The starting design is a nanobody of 118 residues, modelled against a DUF5666 domain-containing protein from Burkholderiales.

Target sequence: MKHPGPALILAISALVSSVAQAHDIEGVVDRIDSNARSFVIKSQTIYVDANTKYDDGMTRFEDIKVGDRLEVDVHEKSGRKVAHEIDRDD

Starting nanobody: QVQLVESGGGLVQAGGSLRLSCAASRSTFGYPVMGWYRQAPGKQRELVADILISGDADYADSVKGRFTIARDNAKNTAYLQMNSLKPEDTAVYYCNAFSPLLEDTDLWGQGTQVTVSS

A model of the two together, with the target as the first chain:
């Protein structure tokens, strides 16, 4: 399961410090990339993973559409934004 | 196993250019995002640029307008064109392949040194 490269690049220490900081990104979805499982709000790319929680009538990534106004609680993985929770910003 | 190998680093004068390459040993299928990170001595590693299979790219503010990321999916290779280099761009540059679905299993290269002299 664990690969030598990722564990060896303990820049995970840097990730620990970024995990201590909560981020909310609000705005309209400008783009969606189904292969990367990502969407863009305010020129910021946000990825979803298996732990991402969906709320306000959404249950999965495919429920997100261009033009949706969302509030996204993100954390960083190696400087990339990953959604912890996605809500509609009504 | 997919291995990432960086090349193209070196010593260059301020204002100069370098082009980094990151060759994957085989298809990076399952890793839809490739990116470049850098780490200077005594600093945290930072994301420099990402590129998706579609060609969509994203950049750190510190390099926008100077660096361009590109990918050649047929060659399983990502490139970082670095123009108008500054001494503060001096770092080890690492190639990365990322999938949001694969927790803690990013692929990393061993890194290539870029040194920008004034």
């Amino acid at each position: 399961m664990k690969h030598p490269g990722p564990a060896l690049i303990l820049a995970i220490s840097a990730l620990v410090s970024s995990v201590a900081q909560a981020h909310d990104i609000e705005g309209v979805v400008d783009r969606i990339d189904s292969n990367a499982r990502s969407f863009v709000i305010k020129s910021q790319t946000i990825y979803v993973d298996a732990n991402t929680k969906y709320d306000d009538g959404m249950t999965r990534f495919e429920d997100i559409k261009v033009g949706d106004r969302l509030e996204v609680d993100v954390h960083e993985k190696s400087g990339r934004k990953v959604a912890h929770e996605i809500d509609r910003d009504d | 196993q997919v291995q990432l190998v960086e090349s193209g680093g070196g010593l260059v004068q301020a204002g100069g250019s370098l082009r980094l390459s990151c060759a994957a040993s085989r298809s990076t299928f399952g890793y839809p995002v490739m990116g470049w990170y850098r780490q200077a001595p005594g600093k945290q590693r930072e994301l420099v640029a990402d590129i998706l299979i579609s060609g969509d790219a994203d950049y750190a503010d510190s390099v926008k307008g100077r660096f361009t990321i590109a990918r050649d999916n047929a060659k399983n290779t990502a490139y970082l064109q670095m123009n108008s280099l500054k001494p503060e761009d001096t770092a080890v540059y690492y190639c990365n392949a990322f999938s949001p679905l694969l927790e803690d299993t990013d692929l990393w290269g061993q890194g290539t040194q870029v040194t920008v002299s004034s």

Every structure and every effect on binding here is a computer model's judgement, not a measurement. Residues are numbered sequentially along each chain, without an antibody scheme.

The nanobody sits across the target's strands and adjoining loops. Target R80 is surrounded by binder Y37, D50, N96, F98 and D106, while target Y47 lies against binder V33, F98 and P100. The binder's CDR2 loop reaches target R31, D33 and A36. This design is the first lead, and each design that follows is made from the current lead and compared with it.

## Design 1: D56→F

Binder D56, in CDR2, forms a salt bridge with target R31 but lies near the negative target D33. What happens when a neutral ring replaces it?

Prediction: The substitution is advantageous, and this design becomes the current lead. F56 rests against target R31 and V40, and binder D58 gains a hydrogen bond to target T45. New packing and relief from charge repulsion probably outweigh the lost salt bridge.

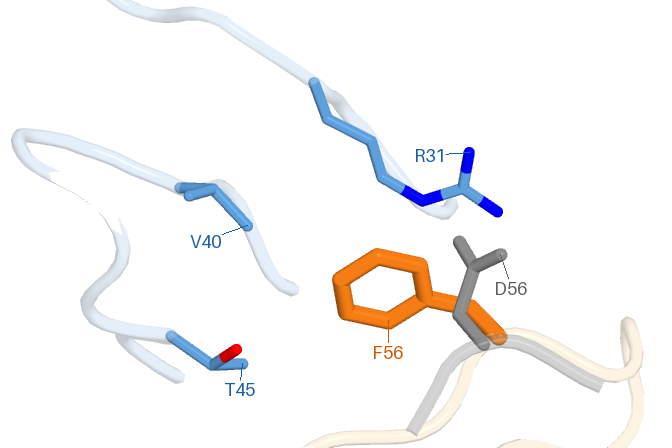
D56→F, with the old side chain gray, the new one orange, and target R31, V40 and T45 blue. The close-ups each come from a single predicted structure, whose polar contacts are dashed; the text counts only contacts that most of the models share.

## Design 2: M34→L/I53→E

Binder M34, in CDR1, only grazes target R80, while I53, in CDR2, lies against target N35. How do leucine and glutamate fare in their places?

Prediction: The pair is helpful, and both substitutions are carried forward. L34 makes no lasting target contact, and E53 only brushes N35 in this model. The contacts do not explain the gain, and neither substitution can be credited alone.

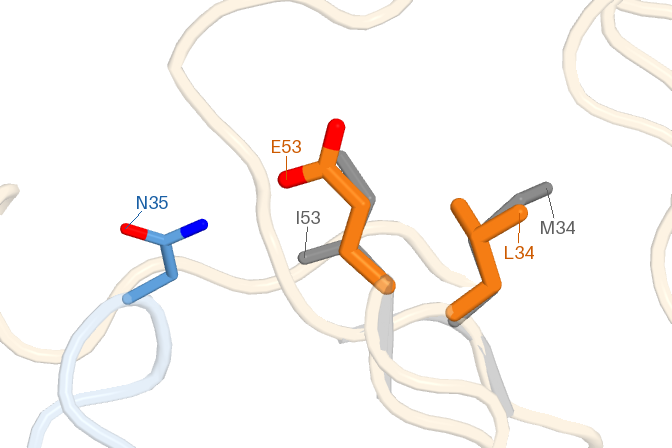
M34→L/I53→E, shown with target N35.

## Design 3: V33→L/D58→Q

Binder V33, in CDR1, touches target Y47, and D58, in CDR2, hydrogen-bonds to target T45. What if both side chains grow a little and the acid loses its charge?

Prediction: This is a far poorer predicted binder, so the current lead stays. The model finds no convincing way to dock it. Crowding near Y47 or a disturbed bond to T45 could be responsible.

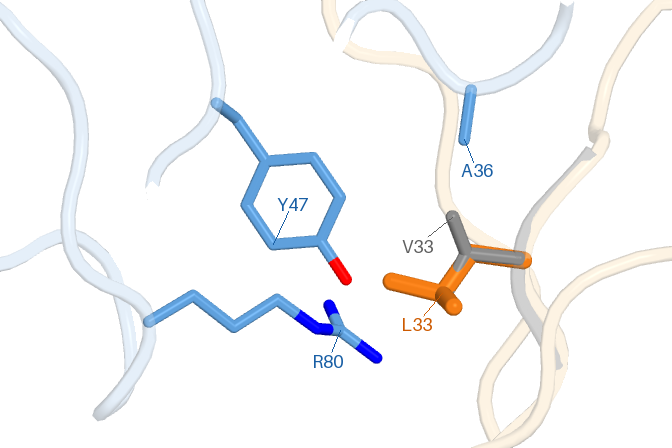
V33→L laid onto the earlier design's pose, beside target A36, Y47 and R80.

## Design 4: F98→W

Binder F98, in CDR3, lies against target Y47 and R80. What does a larger aromatic ring do here?

Prediction: Tryptophan makes a better predicted binder and joins the current lead. W98 keeps both contacts and reaches target V82. Binder L47 now meets target G79, although binder D106 loses its salt bridge to R80. The broader ring probably covers this patch more fully.

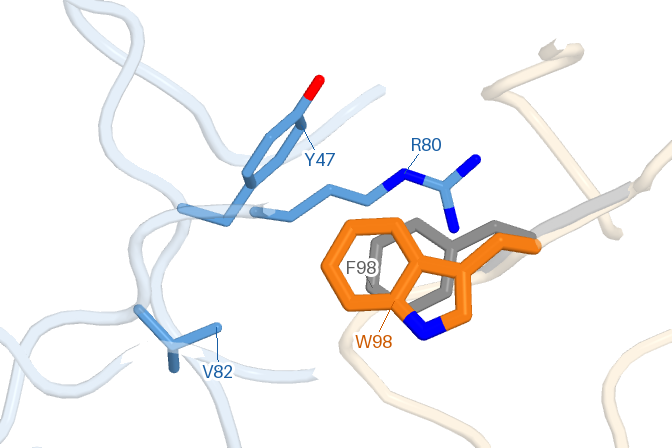
F98→W with target Y47, R80 and V82, the old binder laid onto the new pose.

## Design 5: P100→Y

Binder P100, in CDR3, also leans on target Y47. How does tyrosine compare with this compact, rigid residue?

Prediction: It is very damaging and is dropped. Y100 meets target R37 instead of Y47, while binder W98 loses target V82 and binder L101 loses R37. The bulky ring seems to displace its neighbours in the loop.

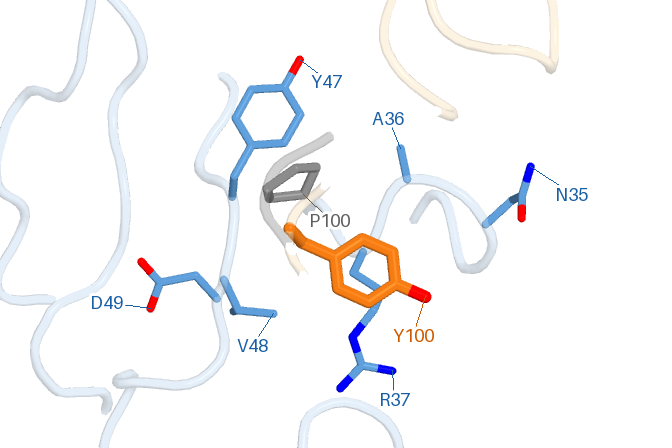
P100→Y among target N35, A36, R37, Y47, V48 and D49.

## Design 6: V33→F

Binder V33 sits against target Y47. What if phenylalanine faces that ring instead?

Prediction: The substitution is severely harmful and is not kept. No reliable complex emerges, which suggests that the site depends on a close fit to valine's small, nonpolar shape.

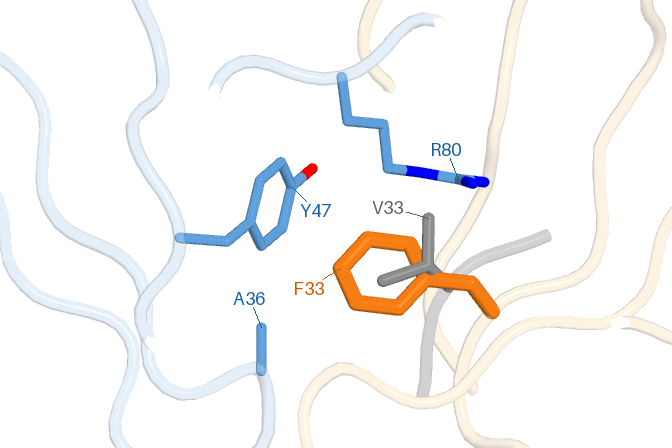
V33→F near target A36, Y47 and R80.

## Design 7: F56→W

Binder F56 covers target R31 and V40. Does enlarging this ring matter?

Prediction: Tryptophan is tolerated, with no clear gain, so the current lead keeps F56. W56 holds both contacts and adds a hydrogen bond to target T45. The packing shared by the two rings may be what counts.

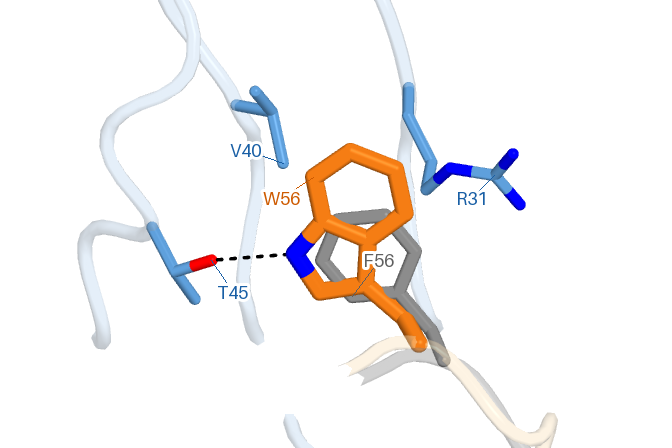
F56→W with target R31, V40 and T45.

## Design 8: P32→K

Binder P32, in CDR1, rests on target loop residues N35 and A36. What follows from putting a long, charged lysine there?

Prediction: The result is a poorer predicted binder, and proline stays. K32 keeps both contacts and hydrogen-bonds to N35, but binder E103 now lies near the like-charged target D49. That repulsion, or the loss of proline's rigidity, may cost more than the bond returns.

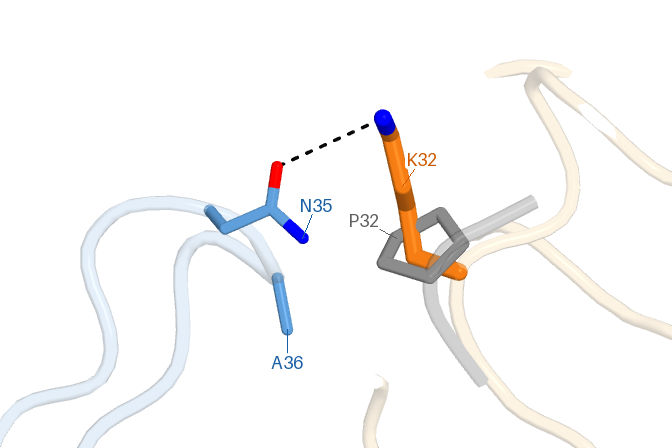
P32→K beside target N35 and A36.

## Design 9: L101→F

In the current lead, CDR3 residue L101 touches target R37 and D49. How does an aromatic side chain do in its place?

Prediction: It is strongly damaging and is set aside. F101 additionally reaches target V48 and A50, and binder W98 and P100 pick up target K77. However, binder P32 loses target N35 and binder L47 loses target G79. The stiff ring may shift the whole nanobody into a less favorable position.

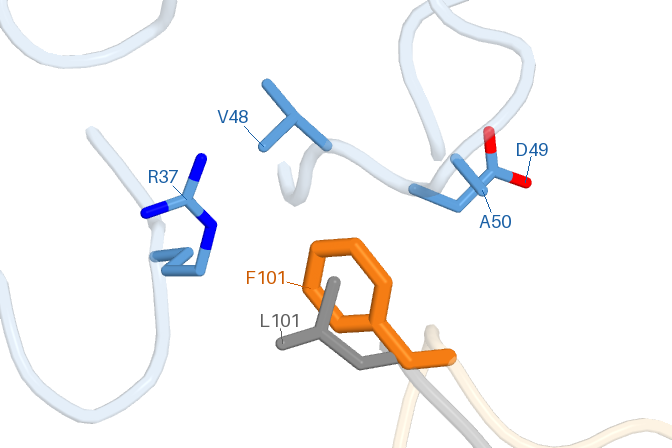
L101→F against target R37, V48, D49 and A50.

## Design 10: L52→Y/W98→E

Binder L52, in CDR2, contacts target D33, A36 and Y47, while binder W98 spans target Y47, R80 and V82. What comes of a ring at the first position and an acid at the second?

Prediction: Together they are very harmful, and neither is kept. The model cannot place the nanobody with any certainty. Glutamate could in principle pair with R80, but it gives up the ring's broad surface, and Y52 may also crowd its site.

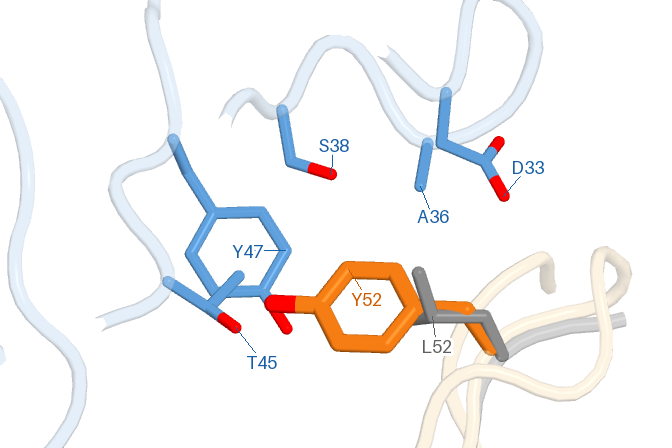
L52→Y laid onto the earlier design's pose, with target D33, A36, S38, T45 and Y47.

## Design 11: D106→K

Binder D106, in CDR3, now makes only glancing contact with target R80. Does reversing its charge make a difference?

Prediction: The reversal is highly damaging, so aspartate remains. K106 finds no stable partner on the target. Binder L47 gains contact with R80, but that arginine loses its packing with binder Y37 and its hydrogen bond with binder N96. A nearby positive charge plausibly unsettles it.

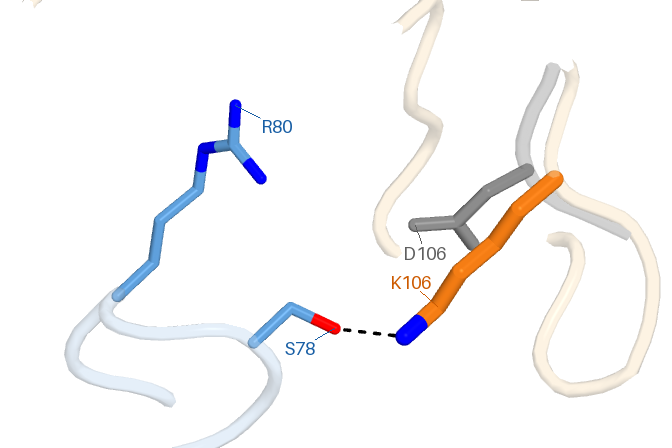
D106→K near target S78 and R80.

## Design 12: L101→M

Binder L101 lies along target R37 and D49. What about a flexible methionine here?

Prediction: The exchange is harmless but no real improvement, and the current lead stands. M101 keeps both contacts and adds target A50. It can probably bend to fit the surface where phenylalanine cannot.

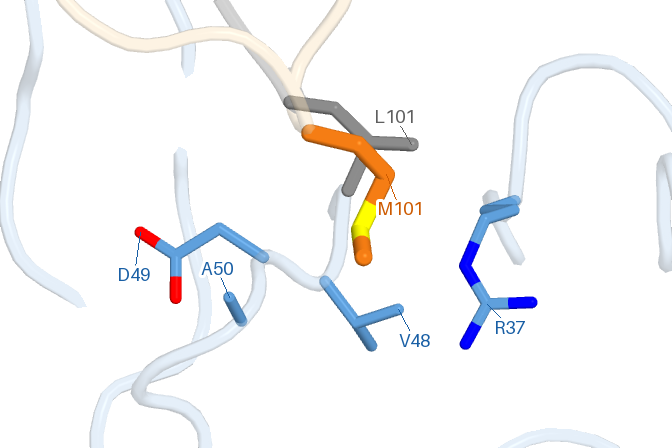
L101→M with target R37, V48, D49 and A50.

## Design 13: F56→Y/W98→Q

Binder F56 meets target R31 and V40, and binder W98 meets target Y47, R80 and V82. What if both become more polar?

Prediction: This design is a much poorer predicted binder and goes no further. It has no dependable docking arrangement. Losing the W98 ring is the likelier cause, since design 10 also lacks it, but neither design isolates that change.

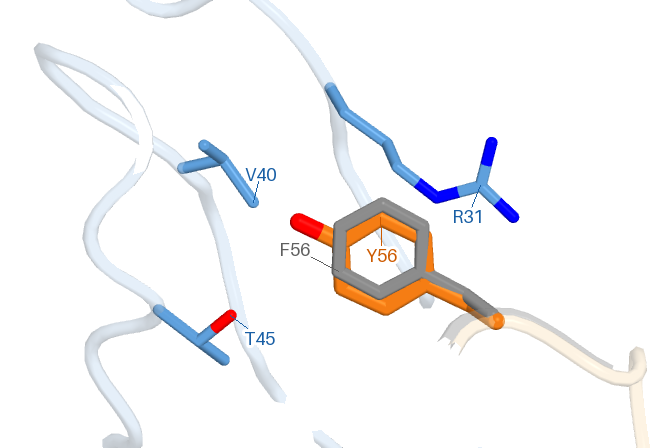
F56→Y laid onto the earlier design's pose, with target R31, V40 and T45.

## Design 14: G35→F/F56→A

Binder G35, in CDR1, scarcely reaches target R80, while binder F56 covers target R31 and V40. What happens if one position gains a ring and the other gives one up?

Prediction: The combination is severely damaging and is discarded. The model settles on no trustworthy complex. F35 may intrude on the residues around R80, and A56 may leave too little packing, but the two effects cannot be separated.

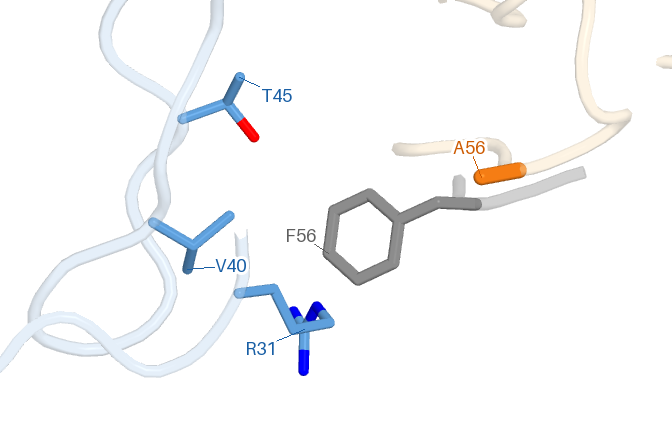
F56→A beside target R31, V40 and T45.

## Design 15: P32→M/V33→Y

Binder P32 touches target N35 and A36, and its neighbour V33 touches target Y47. How does CDR1 respond to two larger side chains?

Prediction: The pair is strongly harmful, leaving the current lead unchanged. No credible binding mode appears. This fits the earlier sensitivity of position 33, although losing the proline may contribute.

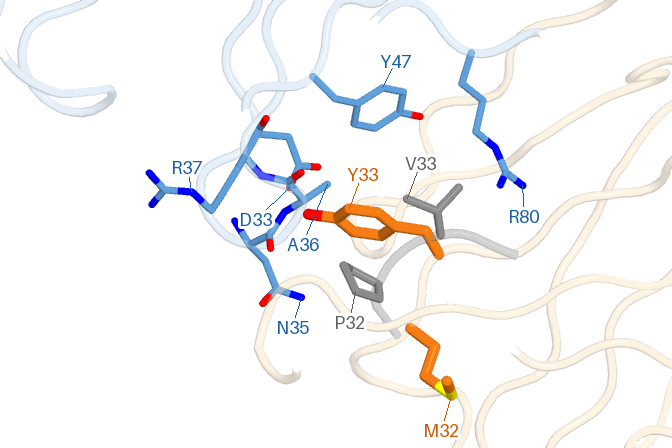
P32→M/V33→Y laid onto the earlier design's pose, with target D33, N35, A36, R37, Y47 and R80.

## Design 16: D50→Y

Binder D50, in CDR2, forms a salt bridge with target R80. What does trading this acid for a ring do?

Prediction: It gives a far poorer predicted binder and is not adopted. Y50 hydrogen-bonds to target T45, while binder D58 loses its own bond there. Binder L47 and L52 also part from target G79 and Y47, respectively. The ring probably disturbs its neighbours while depriving R80 of a polar partner.

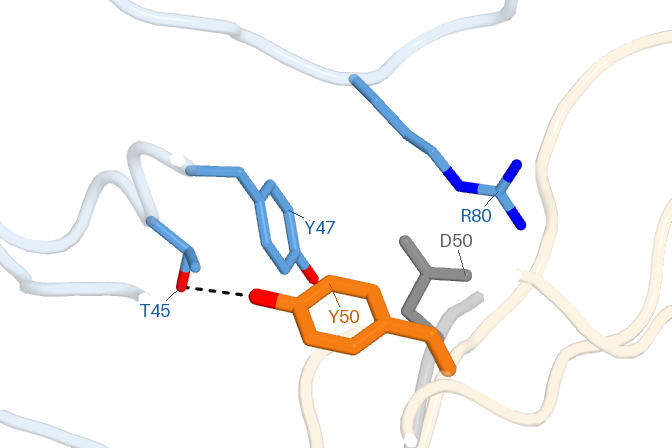
D50→Y among target T45, Y47 and R80.

## Design 17: L52→K/P100→V

Binder L52 contacts target D33, A36 and Y47, and binder P100 also touches Y47. Where do lysine and valine leave the design?

Prediction: The pair is tolerated, roughly matching the current lead without replacing it. K52 keeps D33 and A36 but loses Y47, while V100 holds Y47 and adds target R37, V48, D49 and V82. Target R80 gains binder L47 but loses its packing with binder Y37 and its bond to binder N96, and binder W98 loses V82. Gains and losses may cancel.

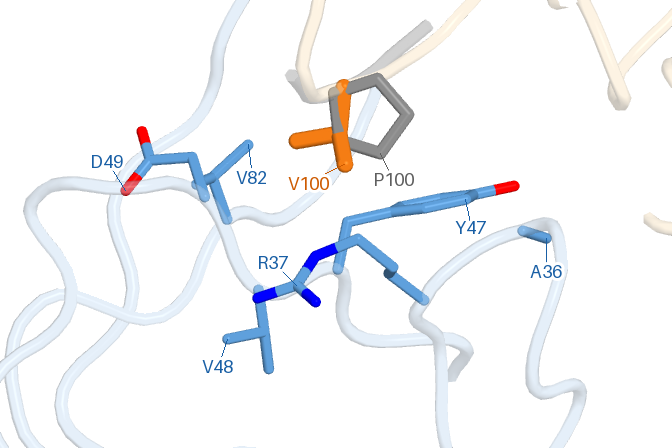
P100→V with target A36, R37, Y47, V48, D49 and V82.

## Design 18: D50→N

Binder D50 pairs its charge with target R80. What if a neutral residue of similar shape takes over?

Prediction: Asparagine is harmless, though no better, so D50 stays. N50 hydrogen-bonds to R80, and binder E53 loses the hydrogen bond to target N35 that it has in the current lead. Set beside D50→Y, this suggests that a small polar partner matters more than the charge itself.

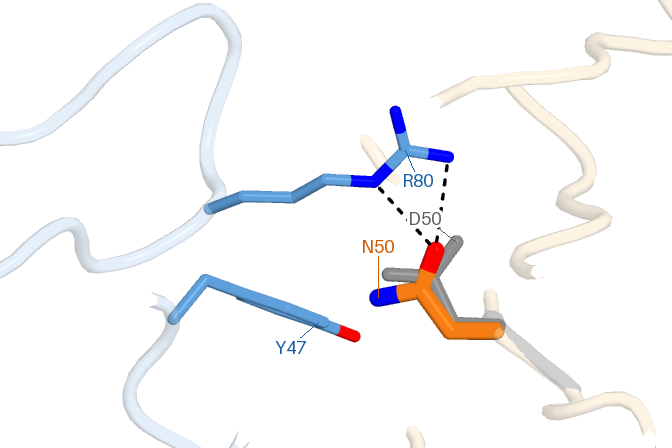
D50→N beside target Y47 and R80.

## Design 19: V33→D

Binder V33 lies against target Y47. How does a charged side chain of about the same size fare?

Prediction: Aspartate is very damaging and is not retained. The model offers no firm placement for the nanobody. Burying a charge is probably costly here, so both size and nonpolar character seem to matter.

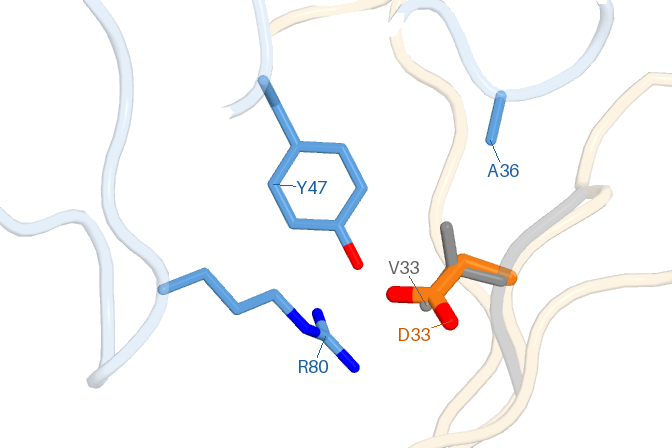
V33→D laid onto the earlier design's pose, with target A36, Y47 and R80.

## What the predictions favor

The best design overall is design 4, which carries M34→L/I53→E/D56→F/F98→W. It is a far better predicted binder than the start, and its interface is modelled with confidence.

Final sequence: QVQLVESGGGLVQAGGSLRLSCAASRSTFGYPVLGWYRQAPGKQRELVADILESGFADYADSVKGRFTIARDNAKNTAYLQMNSLKPEDTAVYYCNAWSPLLEDTDLWGQGTQVTVSS

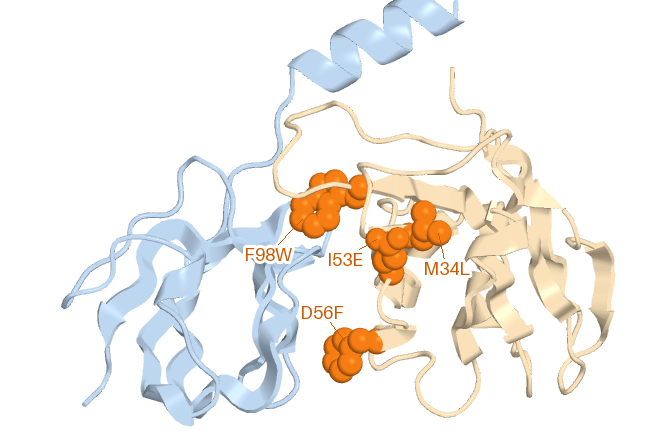
The whole final complex, with the target pale blue, the binder pale orange, and side chains that differ from the start as orange spheres.

The predictions favor a binder built around target Y47 and R80. Against Y47, they prefer a small nonpolar valine at binder position 33, a compact residue at 100, and a broad tryptophan at 98 that also reaches target R80 and V82. Around R80, the favored design offers hydrogen bonds from binder Y37 and N96, with a small polar partner at 50, either aspartate or asparagine.

Further out, the predictions favor phenylalanine or tryptophan at binder position 56 over target R31 and V40, proline at 32, and leucine or methionine at 101. Binder L34 and E53 are supported only as a pair. The substitutions to avoid in the binder are added bulk or an acid at 33, lysine at 32 or 106, aromatic rings at 50, 100 or 101, and probably any that removes the ring at 98.